The starting design is a 63-residue minibinder modelled against a Pleckstrin Homology (PH) domain-containing protein from Paenibacillus. It lies across the target's β-strands, meeting them with its first and third helices, its loops and its C-terminal tail.

Target sequence: MDHIAVLPYYRIQREVTGLAQEIEMNARTMTLYSDRIVTKYREFLITEVFDMSFRRMGDEGGFFYLHTSTGVFPYMVEIDPEPFIRIFQQVSIARLK

Starting design: MKIENFSEEQKDFLALVFKFFAKATGREELIGLEPTKEEILEAIKKYPEVAADLKNHKFDPNQ

Co-folded model of the target and the binder:
């Protein structure tokens, strides 16, 4: 099934090297389909996601939030997620018809 | 605020917040290192709405 949109997000990975604990940011992909949103380790049905929001904390990046029936889930992004959010809104409206 | 009571996922979230704080304050050399407790508290003072996010949001260990 072809995807409709993608949004890269990042997760912390901690490594112990030398005298200081170092952290790395590992890129992951959030993918929108007509019926679901897929992250590396989890799927959300479109019906369980009722909103998306964004808290900007840099020039383009910040924290993107999925608002779901089981809670609000934050994802760190480094690009503006507005295009992804707009497409989700269109998919959600189409499903109501 | 008692940082030692945060889950590992909450600490991950705060490390990401600190990345933005370090860039905003010109301390980009710190981005690849675990922030200290004092650095996290400083970042929270700059972004107080983040403390509300930390308490109100679900943190998934398997993102």
């Amino acid at each position: 099934m072809d995807h409709i949109a993608v949004l890269p997000y990042y997760r912390i990975q901690r490594e112990v090297t030398g005298l200081a604990q170092e952290i790395e940011m590992n890129a992951r992909t959030m993918t929108l389909y007509s019926d679901r949103i897929v992250t590396k380790y989890r799927e959300f049905l479109i019906t369980e996601v009722f909103d998306m929001s964004f808290r900007r904390m840099g020039d383009e990046g910040g924290f993107f939030y999925l608002h779901t029936s089981t809670g609000v889930f934050p994802y760190m992004v480094e690009i503006d997620p507005e295009p992804f959010i707009r497409i989700f809104q269109q998919v959600s409206i189409a499903r109501l018809k | 605020m008692k940082i030692e009571n945060f889950s590992e996922e909450q600490k991950d979230f705060l490390a990401l917040v600190f990345k933005f704080f370090a860039k905003a304050t010109g301390r980009e050399e710190l981005i690849g290192l675990e922030p200290t407790k004092e650095e996290i508290l400083e970042a929270i003072k700059k972004y107080p709405e983040v403390a509300a996010d930390l308490k109100n949001h679900k943190f998934d260990p398997n993102q």

In helix 1, the binder's Phe13, Leu16 and Phe20 cover a hydrophobic surface that includes target Ile12, Met57, Phe63, Pro74 and Met76. Around this patch, acidic binder residues pair with target Arg14, Arg42 and Arg55. All structures and binding outcomes described here are computed, and none has been measured. Each step modifies the working design, meaning the best one so far, and its substitutions are kept only if predicted binding improves.

## Step 1: K19Y

Binder Lys19, in helix 1, rests against target Met25 and Met76 and forms a salt bridge with Glu78. In our computational screen, K19Y is predicted to weaken binding greatly. The variant cannot be placed reliably on the target. Loss of the charge pair may contribute, although there are no dependable contacts to confirm this.

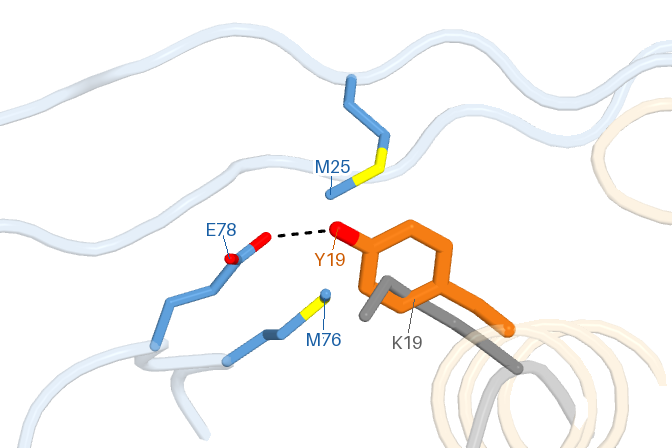
K19Y, with the old side chain in gray, the new one in orange, and target Met25, Met76 and Glu78 in blue. Each close-up shows one of several predicted models, with close polar atoms joined by dashes; the text goes by what most predictions agree on, which may be fewer bonds.

## Step 2: K19Y/Y47W

The same substitution is combined with tryptophan in place of Tyr47, a binder loop residue touching target Met57. Due to K19Y/Y47W, the modelled interaction is undermined. Tyr19 lies against target Met25 and Met76 and hydrogen-bonds to Glu78, while Trp47 retains the Met57 contact. Elsewhere, binder Phe13 parts from target Pro74. The penalty is smaller than for K19Y alone, suggesting that the larger ring at position 47 partly compensates.

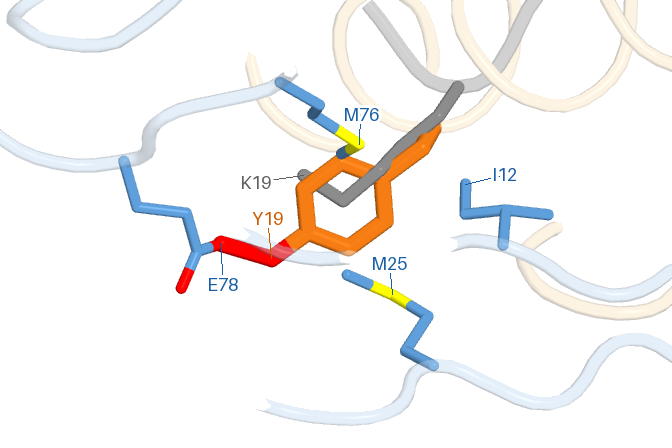
K19Y beside target Ile12, Met25, Met76 and Glu78.

## Step 3: F13Y

Binder Phe13 sits against target Phe63 and Pro74. Carrying F13Y, the binder is predicted to be severely impaired in binding relative to the working design. No trustworthy bound arrangement emerges. Since tyrosine adds only a hydroxyl, this nonpolar site probably lacks either room for that group or a hydrogen-bonding partner.

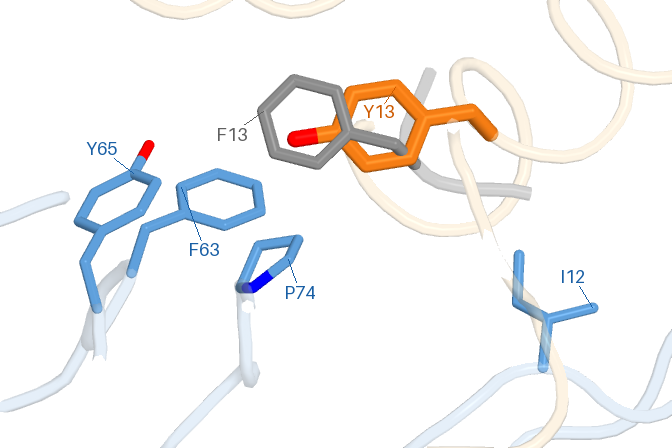
F13Y among target Ile12, Phe63, Tyr65 and Pro74.

## Step 4: I31F

Ile31, in a binder loop, only grazes target Ile23. The complex formed with the binder bearing I31F is predicted to be much looser than with the working design. Its geometry is uncertain, and so marginal a contact does not explain the loss. The isoleucine may instead help shape the binder's own loop.

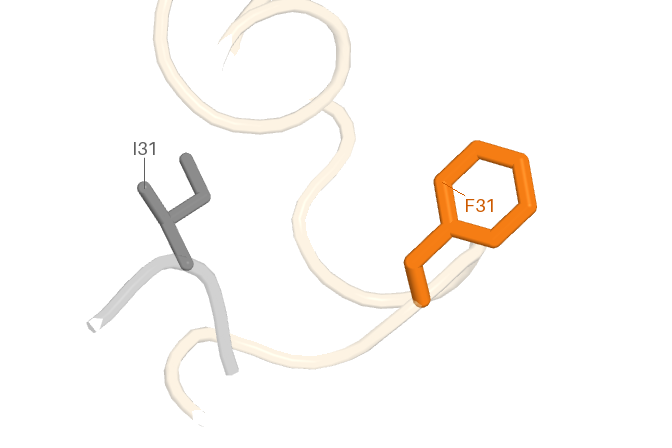
I31F laid onto the working design's pose, with no target residue near enough to draw.

## Step 5: L33D

In the same loop, binder Leu33 makes glancing contact with target Gln21, Glu22 and Ile23. Once L33D is introduced, binding is expected to decrease sharply. The variant has no well-defined position on the target. A charge in place of leucine could disturb the flanking binder residues, Gly32 and Glu34, which hydrogen-bond to the target's backbone.

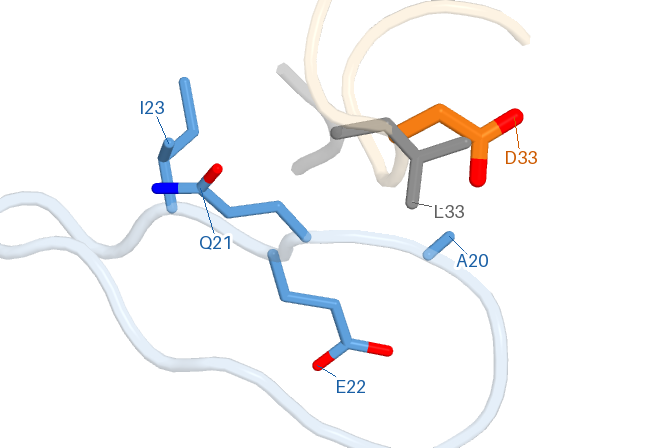
L33D superimposed on the working design's pose, beside target Ala20, Gln21, Glu22 and Ile23.

## Step 6: L16I

Binder Leu16 nestles among target Ile12, Met25, Phe63 and Met76. In our screen, L16I is predicted to weaken binding. Ile16 exchanges target Met25 for Ile23, and binder Lys19 draws away from target Met25 and Met76. Isoleucine branches closer to the backbone and is less suited to a helix, so shape appears to matter here as well as hydrophobicity.

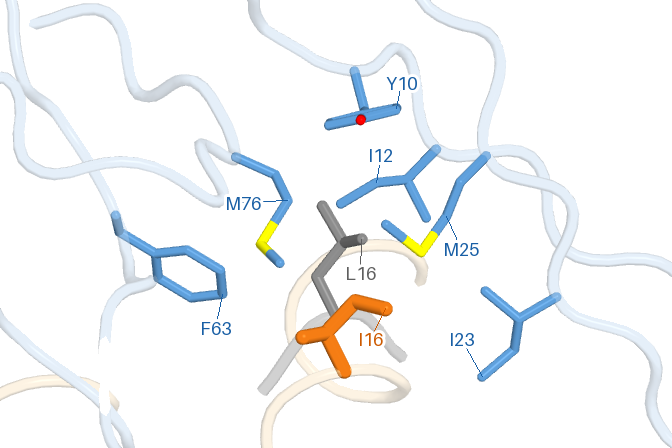
L16I surrounded by target Tyr10, Ile12, Ile23, Met25, Phe63 and Met76.

## Step 7: F13L/F20M

Both substitutions remove aromatic rings from helix 1, where Phe13 meets target Phe63 and Pro74, and Phe20 covers target Met57, Gly61, Gly62, Phe63 and Met76. Due to F13L/F20M, the predicted interaction is badly undermined. No reliable binding mode remains. Aliphatic chains may be poor replacements for broad, rigid rings, though the two effects cannot be separated.

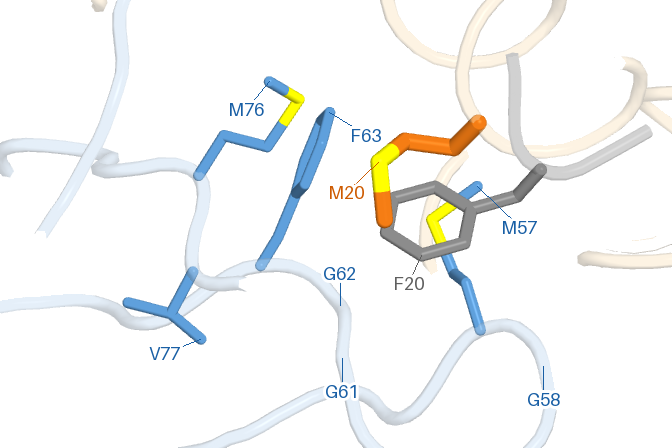
F20M near target Met57, Gly61, Gly62, Phe63 and Met76.

## Step 8: F20V/Y47V

Binder Phe20 and Tyr47 both lean on target Met57. Carrying F20V/Y47V, the binder is greatly impaired in computed binding. Its placement is unresolved, plausibly because valine is too short to cover the methionine from one or both positions.

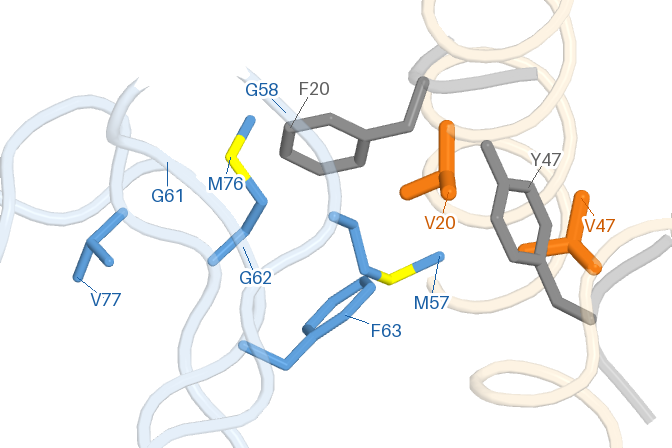
F20V/Y47V laid onto the working design's pose, with target Met57, Gly58, Phe63 and Met76.

## Step 9: I31M

Binder Ile31, at the edge of target Ile23, is now changed to methionine. The modelled complex bearing I31M is likely far looser than that of the working design. It yields no dependable contacts. With both an aromatic and a flexible replacement disfavored, the loop may rely on isoleucine's compact, branched shape.

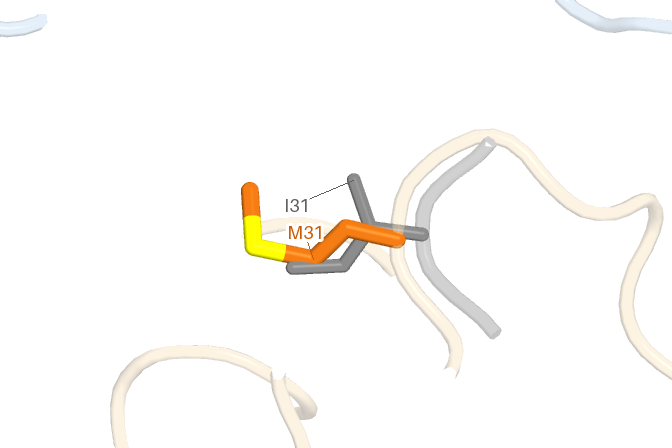
I31M, with no target residue within drawing distance.

## Step 10: D60L/Q63M

In the binder's tail, Asp60 pairs with target Arg42 and touches Phe73, while Gln63 hydrogen-bonds to target Tyr9 and Pro74 and rests on Tyr75. With D60L/Q63M, binding is expected to decrease relative to the working design. The binder shifts, bringing Leu60 against target Thr70, Gly71 and Phe73, and Met63 to target Arg28 and Tyr41. The lost polar interactions probably help hold the tail in register, which nonpolar side chains do less precisely.

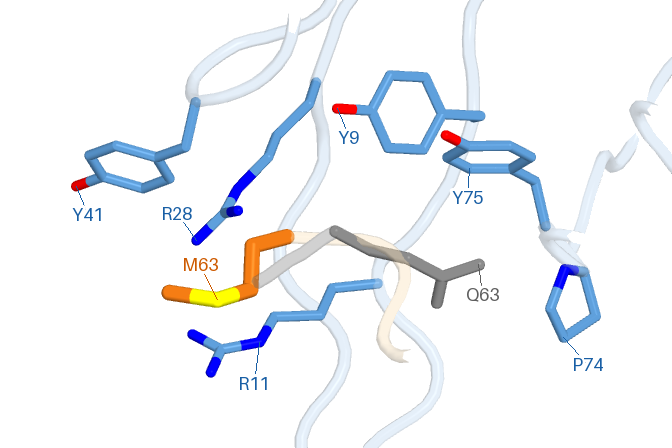
Q63M with target Tyr9, Arg28, Tyr41, Pro74 and Tyr75.

## Step 11: N62D

Asn62, also in the binder's tail, lies against target Tyr41. Our screen predicts that N62D weakens binding substantially. The bound structure becomes uncertain, and the original contact offers little explanation. Aspartate is nearly the same size, so an added negative charge near binder Asp60 and the C-terminus is a possible cause.

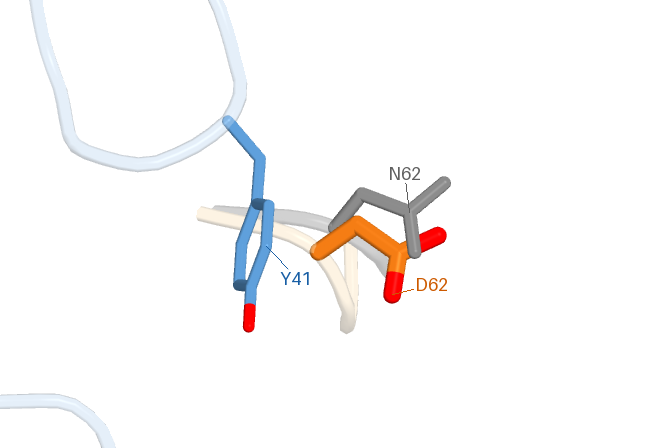
N62D next to target Tyr41.

## Step 12: D12N/E34I

Binder Asp12, in helix 1, and Glu34, in a loop, both form salt bridges with target Arg14. Glu34 also makes a backbone hydrogen bond with target Gln21. Due to D12N/E34I, the computed interaction is undermined. Asn12 hydrogen-bonds to target Arg14 and touches Ile12, whereas Ile34 merely rests against Gln21. Neutral contacts seem not to replace the charge pairing, although neither substitution is tested alone.

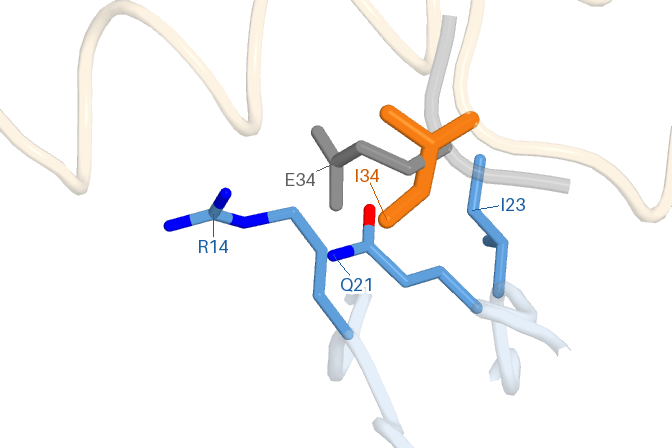
E34I beside target Arg14, Gln21 and Ile23.

## Step 13: L16M/P61W

Binder Leu16 occupies the central hydrophobic patch, and the backbone of Pro61, in the tail, hydrogen-bonds to target Arg11. Carrying L16M/P61W, the binder is predicted to be strongly impaired in binding. Met16 keeps target Ile12, Phe63 and Met76 but loses Met25, and Trp61 preserves the backbone bond without adding packing. Binder Glu34 also loses its salt bridge to target Arg14. Greater flexibility at either substituted position could contribute.

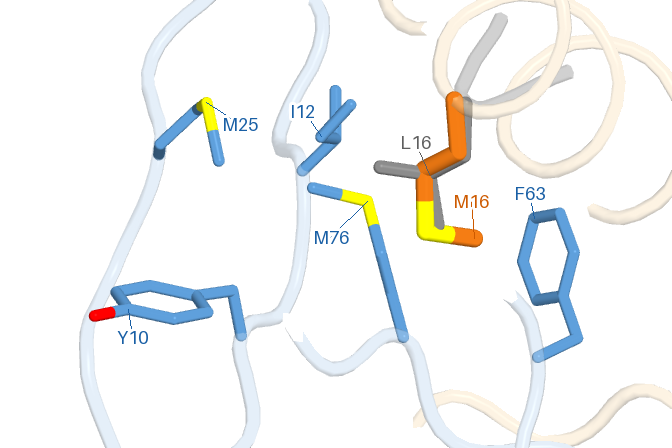
L16M among target Tyr10, Ile12, Met25, Phe63 and Met76.

## Step 14: D12Q/H57I

Binder Asp12 pairs with target Arg14, and His57, in the loop after helix 3, contacts target Tyr65, Val72 and Pro74. The complex bearing D12Q/H57I is predicted to be considerably looser than that of the working design. No convincing arrangement is found. The lost charge, a poorly fitting branched residue at position 57, or both may be responsible.

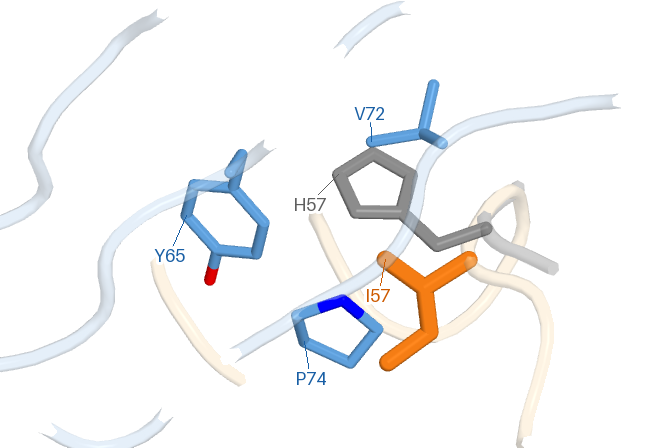
H57I facing target Tyr65, Val72 and Pro74.

## Step 15: F20V/Q63N

This step shortens binder Phe20, over the target's Met57 patch, and Gln63, whose side chain reaches the backbone of target Pro74. Once F20V/Q63N is introduced, binding is expected to fall steeply. The variant's contacts cannot be assigned with confidence. Valine again accompanies a large loss, consistent with a need for bulk at position 20, but asparagine may also fall short of its partner.

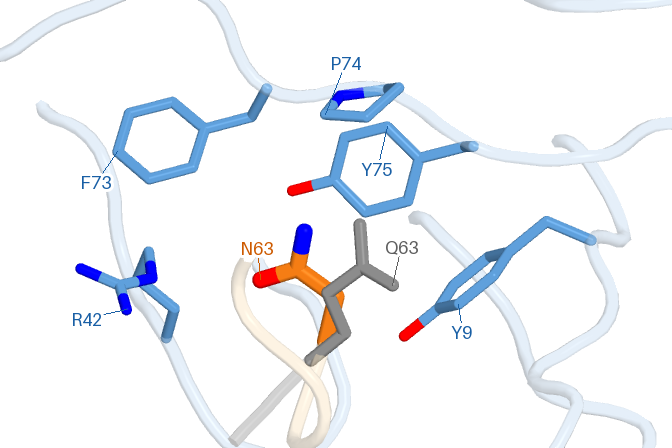
Q63N with target Tyr9, Arg42, Phe73, Pro74 and Tyr75.

## Step 16: D12P/H57W

Proline replaces binder Asp12, the partner of target Arg14, and tryptophan replaces His57, beside target Tyr65, Val72 and Pro74. Due to D12P/H57W, the modelled interaction is severely undermined, and the starting sequence remains the working design. The model settles on no reliable complex. Proline could distort helix 1 as well as removing a charge, while tryptophan could crowd the target's strands.

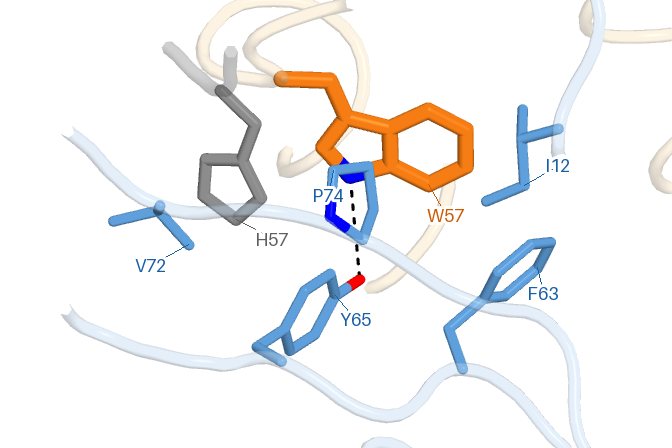
H57W near target Phe63, Tyr65, Val72 and Pro74.

## Step 17: K19Y/H57A

Tyrosine replaces binder Lys19, which contacts target Met25, Met76 and Glu78, and alanine replaces His57, which contacts target Tyr65, Val72 and Pro74. Carrying K19Y/H57A, the binder is improved in predicted binding and becomes the working design.

Ala57 touches only target Pro74, and Tyr19 just brushes target Ile23. Binder Phe13 gains target Tyr75, while binder Asp12 trades its salt bridge with target Arg14 for a hydrogen bond to that residue's backbone and contact with Gln13. Because K19Y alone is strongly unfavorable, H57A appears to make the difference in this background, perhaps by giving the binder room to settle differently. Whether it would help without Tyr19 is untested.

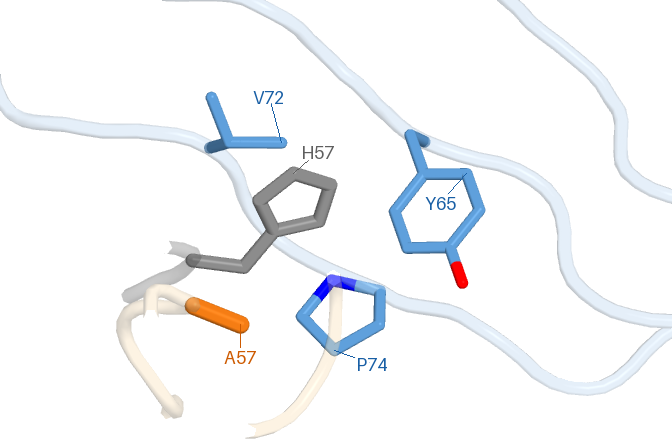
H57A facing target Tyr65, Val72 and Pro74.

## Step 18: K11D/F13L

In helix 1 of the new working design, Lys11 skims target Arg14, and Phe13 contacts target Phe63, Pro74 and Tyr75. The complex bearing K11D/F13L is predicted to be far looser, so neither substitution is kept. Asp11 finds no stable partner despite the nearby arginine, and Leu13 retains only target Pro74. As in step 7, lost aromatic packing is a plausible cause, though F13L is never isolated.

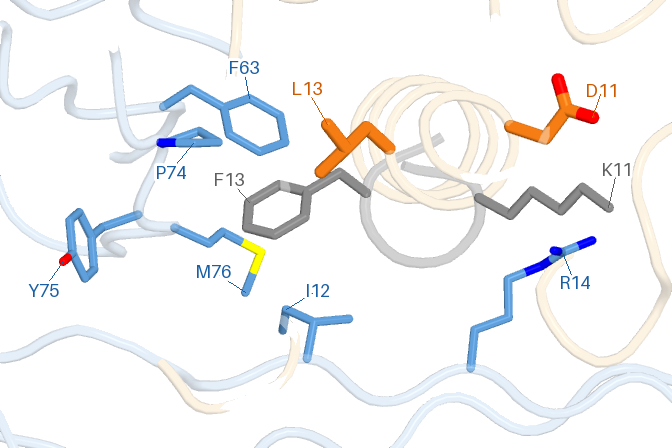
K11D/F13L with target Ile12, Arg14, Phe63, Pro74, Tyr75 and Met76.

## Step 19: F20Y

Binder Phe20 now lies against target Met57, Gly58 and Met76. With F20Y, binding is expected to increase relative to the working design, and the substitution is kept. Tyr20 stays on target Met57 and Gly58, loses Met76 and shows no new hydrogen bond, so its contacts do not explain the gain. A ring beside a target loop may be able to leave its hydroxyl exposed to water.

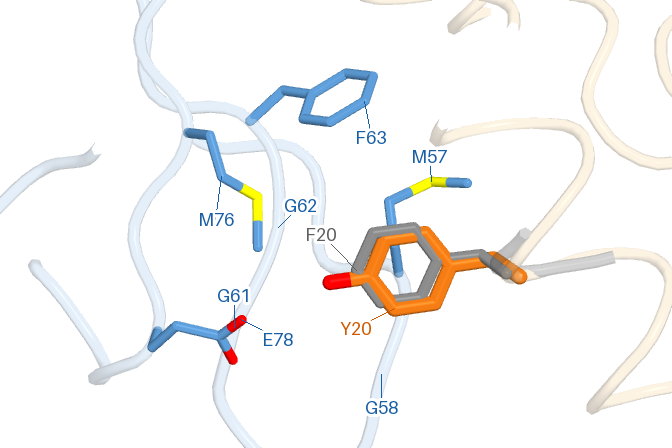
F20Y near target Met57, Gly58, Phe63, Met76 and Glu78.

## The resulting design and the target's preferences

The best design overall carries K19Y/F20Y/H57A. It is predicted to bind far better than the starting design, and its interface is modelled with confidence.

Final design: MKIENFSEEQKDFLALVFYYFAKATGREELIGLEPTKEEILEAIKKYPEVAADLKNAKFDPNQ

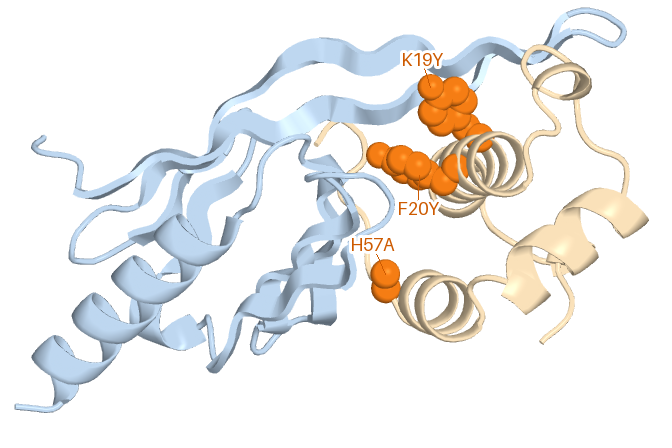
The whole final complex, with the target in pale blue, the binder in pale orange and the K19Y/F20Y/H57A side chains as orange spheres.

The predictions favor a helix that presents closely fitting hydrophobic side chains to the target's strands. On the binder, this means phenylalanine at position 13 against target Phe63, Pro74 and Tyr75, and leucine at 16 among target Ile12, Ile23, Phe63 and Met76. Position 20 suits an aromatic ring over target Met57 and Gly58, with tyrosine preferred in the final background. A small residue at binder position 57 is favored alongside Tyr19, which has no demonstrated benefit of its own.

Around this core, the favored design keeps its polar partners: binder Glu8 and Glu34 for target Arg14, binder Asp53 for target Arg55 and Tyr65, and binder Asp60 for target Arg42. Backbone hydrogen bonds from binder Gly32, Glu34 and Lys58, together with the contacts of Gln63, appear to secure the loop and tail.

The single substitutions argue against a hydroxyl at binder position 13, isoleucine at 16, phenylalanine or methionine at 31, and aspartate at 33 or 62, even where the original residue scarcely meets the target. The paired substitutions argue more tentatively against removing the rings at 13 and 20, placing proline in helix 1, putting a bulky hydrophobic residue at 57, or making the polar residues at 34, 60 and 63 nonpolar.